User: My target is a bacterial HIT domain-containing protein: MPISMPSPERCPFCDYLAGLRPYTILEQGDQVAILVTREQRGLGHVLVIPVAHRPTILDVAPEEERHLMNAVRRAARAITAAHDPEGIAVWQNNGVPAHQTVPHVHFHVAGTLPDGGTRWGEVPRLDLDETDGIAKRLSPHV

My starting nanobody is: QVQLVESGGGLVQAEGSLRLSCLVSGDYFSYANMGWYRQAPGKQREFVARIFSRVLSSYADSVRGRFTISKDNSKKTLYLQMGSLQPEDTAVYYCRLFAGEDYWGQGTQVTVSS

In silico complex, binder last:
């Protein structure tokens, strides 16, 4: 059965990478990019994404797999160096029932909060000056 | 429409410095992918430096530590500060803005004499 997907008119991640909409980008390479999410659920919460538009993990090309995991690991190391969290959470959702809201693969990487875990539910949506500040704190360690 | 106008090129002795400017008219300046490329005679255009995260930047290995990219949003101007210049840096330098499509300036000549 096909995975139930969100269906926006345009993929926001593709627009960010194309420079058509503003966003905080920590890293943009040929294969992968790292975004700083405006909806922070943990310390230094970033999104590791393929540059190519891949709707779910089932659509990721084999040659992209190692670049994605390399970027996830580099993000985790940067969060550790900048924030010294007690844990690192990594998660990735496929389909609306799994809480995927953007139809482009994104691995969440976040340090756990001082009171434990990561935030659930609705979180404040930061402005870009705030996420730029998060990127500046992480960038020496990427 | 987006227009890019480079300036600040010229003749400089080896180990000298220059500051290139790229004035941008039109949309996208504050959030588009922007950078500098260069083309030496008989060679292909090559990447020099870019700003890709509103405030973060990356550099070609050959210029890292010697060149600094920056921008001033109020003046809609992208800069390239070039230090420790060598004859191998001689090229036409182009400003690039990417927002769904590429926009290029006309280029500014940098000549480094030994």
């Amino acid at each position: 059965m096909p995975i139930s997907m969100p269906s926006p008119e345009r993929c926001p991640f593709c627009d960010y990478l194309a420079g058509l909409r503003p966003y905080t980008i920590l890293e943009q390479g040929d294969q992968v990019a790292i975004l700083v999410t405006r909806e922070q659920r943990g310390l230094g919460h970033v999104l590791v994404i393929p540059v190519a538009h891949r709707p779910t993990i089932l659509d990721v090309a084999p040659e992209e797999e190692r670049h994605l995991m390399n970027a996830v690991r580099r993000a985790a190391r940067a969060i550790t160096a900048a924030h010294d969290p007690e844990g690192i959470a990594v998660w990735q959702n496929n389909g609306v029932p799994a809480h995927q809201t953007v139809p482009h693969v994104h691995f969440h990487v976040a340090g756990t909060l001082p009171d434990g875990g990561t935030r659930w539910g609705e979180v404040p949506r930061l402005d870009l000056d705030e996420t730029d500040g998060i990127a500046k704190r992480l960038s020496p360690h990427v | 429409q987006v227009q890019l106008v480079e300036s600040g090129g010229g003749l400089v002795q080896a180990e000298g410095s220059l500051r290139l400017s790229c004035l941008v008219s039109g949309d996208y300046f504050s959030y588009a992918n922007m950078g500098w490329y260069r083309q030496a005679p008989g060679k292909q255009r090559e990447f020099v430096a870019r700003i890709f995260s509103r405030v973060l930047s990356s550099y070609a290995d050959s210029v890292r530590g010697r060149f600094t990219i920056s921008k001033d949003n109020s003046k809609k101007t992208l800069y390239l500060q070039m230090g420790s210049l060598q004859p191998e840096d001689t090229a036409v330098y182009y400003c690039r803005l990417f927002a769904g499509e590429d926009y290029w300036g006309q280029g500014t000549q940098v000549t480094v004499s030994s």

How does it sit on the target?

Advisor: All structures and binding verdicts here are computed, not measured. Numbering is sequential along each chain.

In the binder's CDR1, Y31 lies against target loop residues G19 to P22, and N33 hydrogen-bonds to the target's L17 backbone. In CDR2, R50 and S53 bond to the backbone of target Q28 and I25 respectively, F52 covers target I25 to E27, and L56 meets target L26 and S139. Binder R54 and V55 reach a target helix, where R54 forms salt bridges with D129 and D132. CDR3's F98 and G100 hold target A18.

User: Is S53V likely to reinforce the interaction?

Advisor: No, it likely undermines it. Binder S53 touches target I25 and hydrogen-bonds to its backbone, whereas the variant has no reliable pose. Valine has no hydroxyl, which suggests this spot needs a polar side chain. The starting design stays.

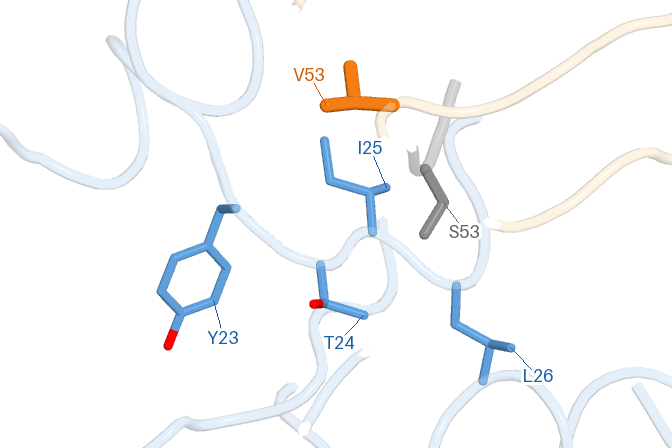
S53V beside target Y23 to L26, with the old side chain gray, the new one orange and target residues blue. Only one of the repeated predictions is pictured each time, with dashes for its possible hydrogen bonds; the description keeps to bonds found in a majority of the models.

User: Does Y31R+R54K+G100P at least match the best design so far?

Advisor: No, it is predicted to fall short. The mutations affect three binder anchors: Y31 on the target loop, R54 at the aspartates and G100 at target A18. Proline restricts the backbone and removes its amide hydrogen, but without a dependable pose, no single mutation can be blamed.

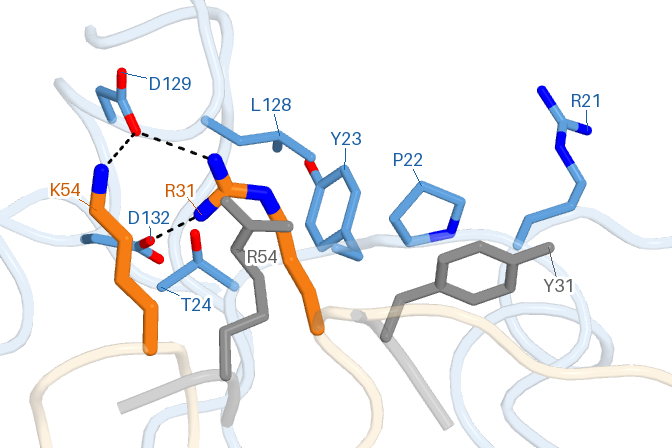
Y31R and R54K near target R21, P22, D129 and D132.

User: Does S30D+S58D+F98L improve affinity?

Advisor: No, predicted affinity drops. Binder S30 and S58 have no lasting target contact, while F98 rests on target A18. The variant cannot be placed confidently, so either the added negative charge or the lost ring could matter.

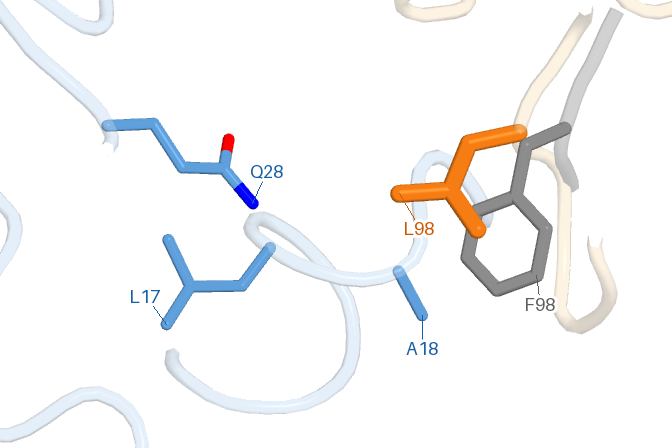
F98L near target L17, A18 and Q28.

User: Say whether R54L+F98G+G100A hurts or helps binding.

Advisor: It hurts in the prediction, and no clear pose emerges. Leucine cannot keep binder R54's salt bridges, and both CDR3 residues holding target A18 change too, so their effects cannot be separated.

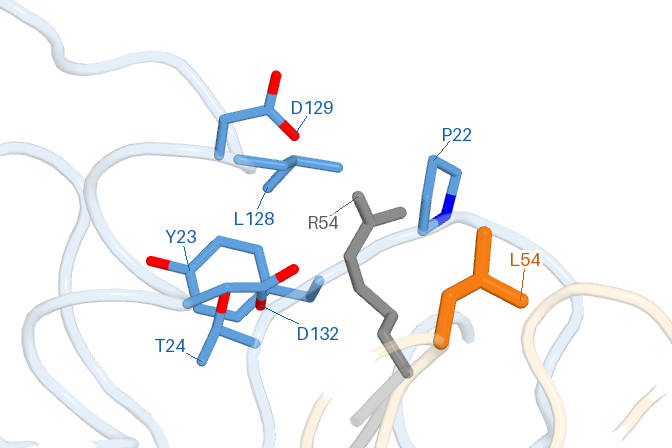
R54L near target L128, D129 and D132.

User: Is Y31S+N33H+S53N likely to strengthen the interaction?

Advisor: Yes, it likely does, and this becomes the best design so far. Binder S31 still touches target R21 and P22 and adds a hydrogen bond to the G19 backbone. Binder H33 keeps the bond to target L17, packs against L17 and G19, and bonds to Q28. Binder N53 bonds to the backbone of target Y23 instead of I25. Polar side chains seem to suit this exposed backbone, though no mutation earns the credit alone.

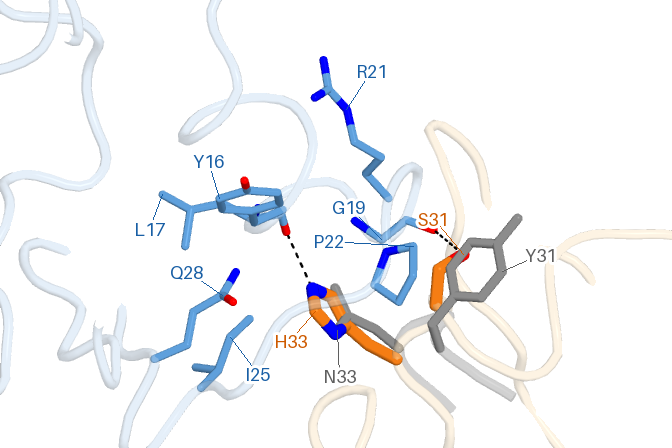
Y31S and N33H near target L17, G19, P22 and Q28.

User: I need something at least as good as that. Does adding Y28L clear the bar?

Advisor: Yes, it is predicted to surpass it by far, and is kept. In CDR1, Y28 leans on target L20, whereas leucine only grazes G19 and L20. Binder H33 gains a bond to the target's G19 backbone while losing Q28, N53 gains one to the target's Y16 backbone, and R54 reaches target P22. The smaller side chain may let its neighbors settle closer.

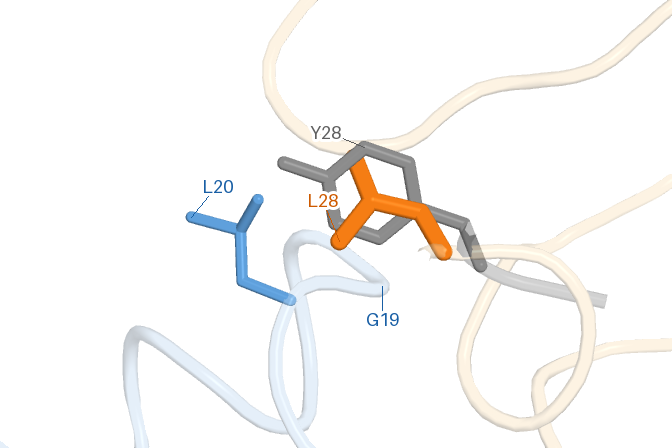
Y28L beside target G19 and L20.

User: Can you tell me whether R54G+F98W+G100A improves affinity?

Advisor: Predicted affinity drops sharply. Glycine removes the binder's salt bridges to target D129 and D132, while the other mutations add bulk at target A18. With no trustworthy pose, either explanation remains possible.

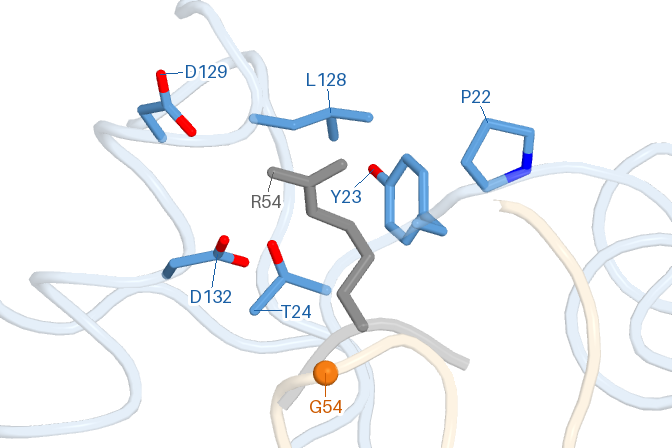
R54G laid onto the earlier design's pose, near target P22, D129 and D132.

User: Does S31Q+F98W+A99L help or hurt?

Advisor: It is predicted to hurt badly. Binder S31 bonds to target G19, F98 rests on A18, and A99 skims target A18 to L20. All three replacements are larger, so crowding is plausible, but there is no reliable pose to confirm it.

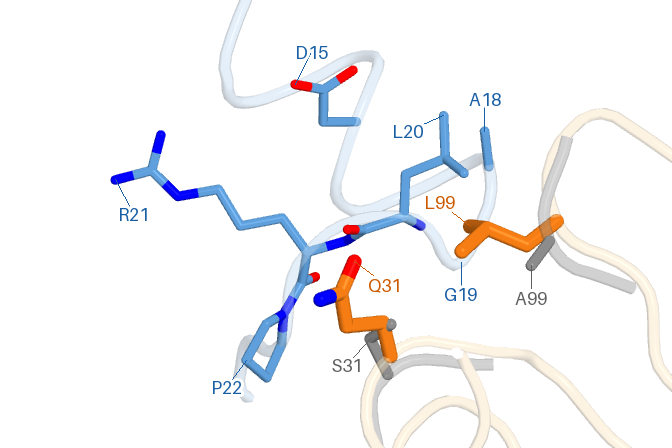
S31Q and A99L laid onto the earlier design's pose, near target A18 to P22.

User: Is L56G likely to reinforce the interaction?

Advisor: Yes, likely reinforced, and the mutation carries forward. Binder L56 lies against target I25, L26 and E27. Glycine instead makes a backbone-to-backbone hydrogen bond with I25, and binder F52 gains packing on I25 and E27. Removing the side chain probably lets CDR2 approach the edge of the target strand.

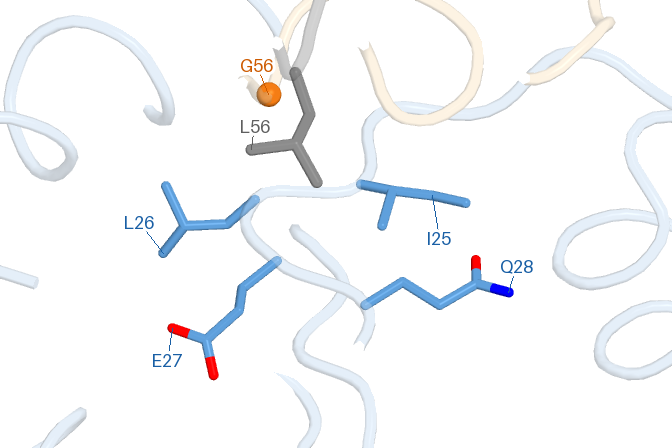
L56G beside target I25 to Q28.

User: Is F98I at least as good as the best design so far?

Advisor: Yes, it roughly matches it in the prediction. The binder's ring rests on target A18, while isoleucine only brushes A18 and G19. A new bond from binder H33 to the target's Y16 backbone may compensate. F98 stays.

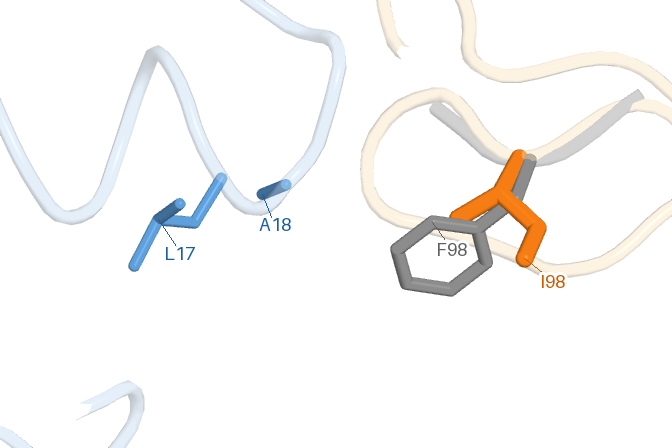
F98I beside target L17 and A18.

User: Does R54K alone improve affinity?

Advisor: No, predicted affinity falls steeply, and the pose becomes uncertain. Binder R54 packs against target P22, Y23 and L128 while pairing with D129 and D132. Lysine keeps the charge, so this step suggests that arginine's reach and flat, hydrogen-bonding guanidinium group matter too.

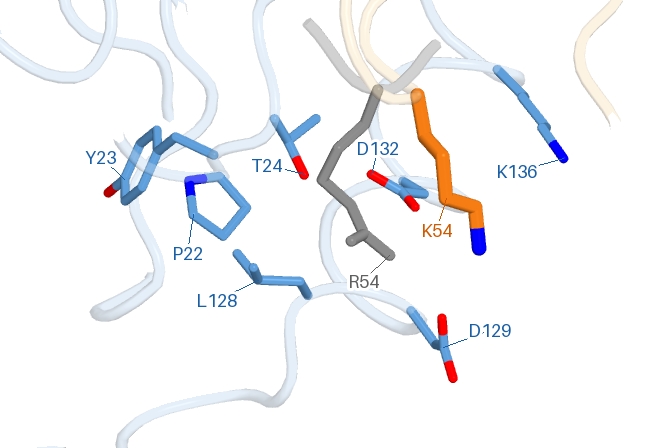
R54K laid onto the earlier design's pose, near target Y23, D129 and D132.

User: Say whether S30D+M34T+F98Y hurts or helps.

Advisor: It helps predicted binding, and all three are kept. Binder D30 just reaches target P22, position 34 still has no stable target contact, and Y98 rests on target A18 as phenylalanine does. Binder H33 loses its packing on target G19. These contacts do not explain the gain.

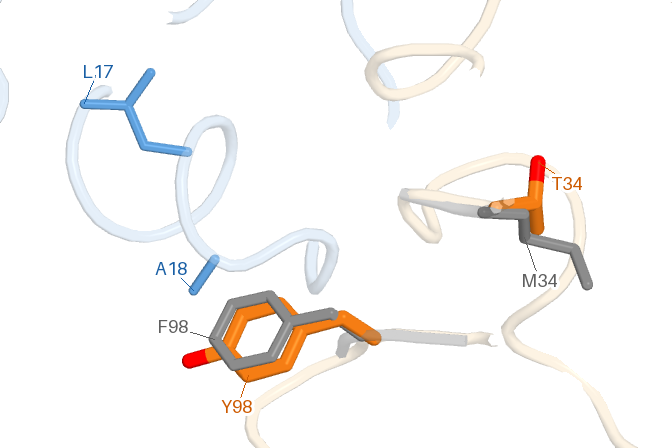
F98Y and M34T with target L17 and A18.

User: Is the interaction likely to be reinforced by N53S?

Advisor: No, it is likely left about as is, so N53 stays. Binder N53 bonds to the backbone of target Y16, R21 and Y23. Serine keeps the Y23 bond and the I25 packing, while CDR1 gains contact with target G19, L20 and P22, perhaps offsetting the losses.

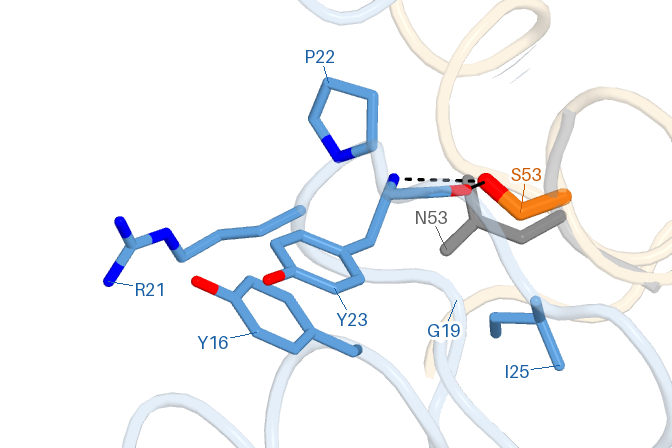
N53S near target Y16, R21, Y23 and I25.

User: Does G56W measure up to the best design so far?

Advisor: No, it is predicted to fall far short, with no convincing pose. Binder G56 bonds backbone to backbone with target I25, and a bulky indole probably blocks that close approach.

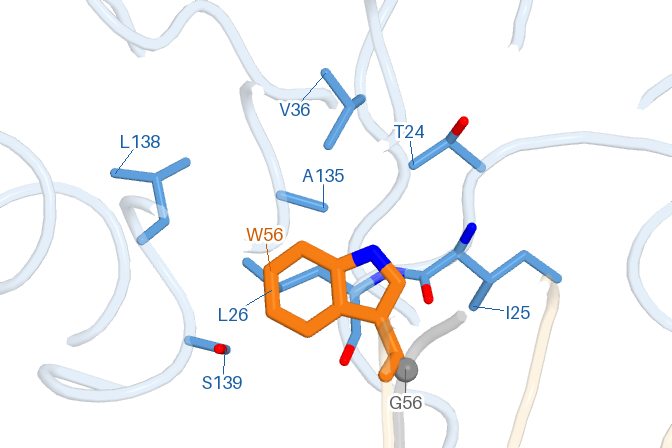
G56W laid onto the earlier design's pose, near target I25, L26 and A135.

User: Does affinity improve with D30S+H33N+Y98W?

Advisor: No, modelled affinity drops greatly. Binder S30 loses the light touch on target P22. Binder N33 keeps the bond to target L17 but lacks histidine's packing there and its G19 bond, and W98 only grazes target A18. Any of these losses could contribute.

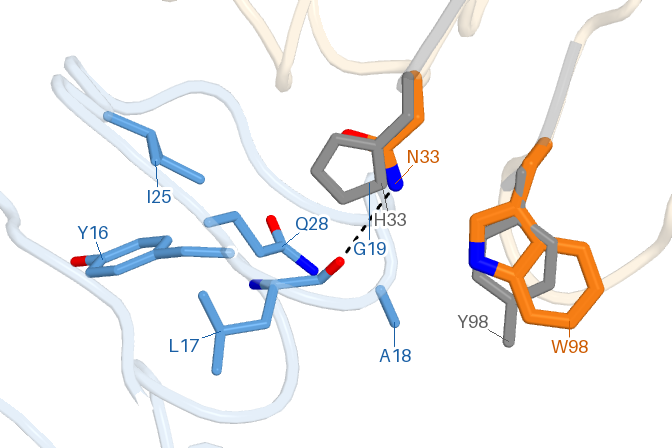
H33N and Y98W near target L17, A18 and G19.

User: Does F52L hurt or help binding?

Advisor: It is predicted to hurt. Leucine touches the same target residues, I25, E27 and Q28, but binder G56 loses its bond to I25. Binder A32 and H33 gain contacts with target G19, apparently not enough. The ring may hold CDR2 in line with the strand.

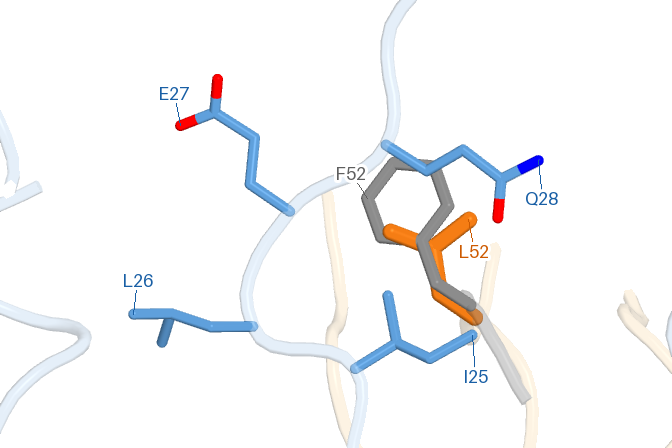
F52L beside target I25 to Q28.

User: Is A32H+R54W+V55E likely to reinforce the interaction?

Advisor: No, it likely undermines it severely. Binder A32 skims target G19, R54 pairs with the aspartates, and V55 touches target D132. Tryptophan cannot form those salt bridges, and glutamate may be repelled by D132, but the variant has no dependable pose and the causes remain entangled.

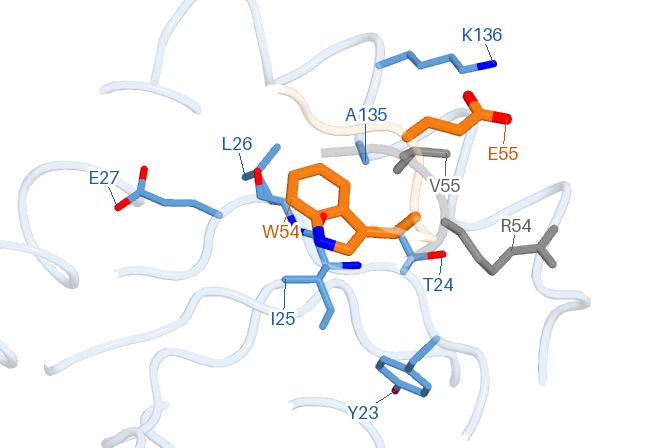
R54W and V55E laid onto the earlier design's pose, near target Y23 to E27, A135 and K136.

User: Which design is best overall?

Advisor: The one carrying Y28L+S30D+Y31S+N33H+M34T+S53N+L56G+F98Y has a confidently modelled interface and is predicted to bind far better than the start: QVQLVESGGGLVQAEGSLRLSCLVSGDLFDSAHTGWYRQAPGKQREFVARIFNRVGSSYADSVRGRFTISKDNSKKTLYLQMGSLQPEDTAVYYCRLYAGEDYWGQGTQVTVSS

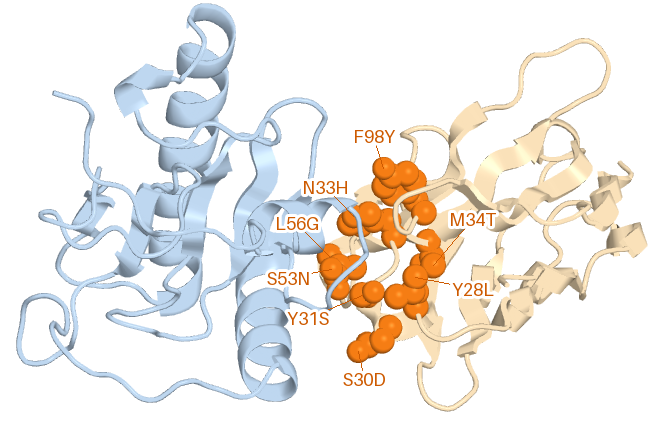
The final complex, with the target pale blue, the binder pale orange and side chains that differ from the start as orange spheres.

User: What does this target want from a binder?

Advisor: The predictions favor hydrogen bonds to the target's backbone from Y16 to I25, supplied by binder S31, H33 and a small polar residue, asparagine or serine, at 53, plus the backbones of G56 and G100. They favor arginine at binder 54 against target D129 and D132, phenylalanine at 52 on the target strand, and leucine over tyrosine at 28. At binder 98, beside target A18, tyrosine, phenylalanine and isoleucine all appear acceptable.

They argue against replacing R54, even with lysine, and against valine at 53, leucine at 52 or bulk at 56. Tryptophan at 98 appears only in much poorer variants, though always alongside other mutations.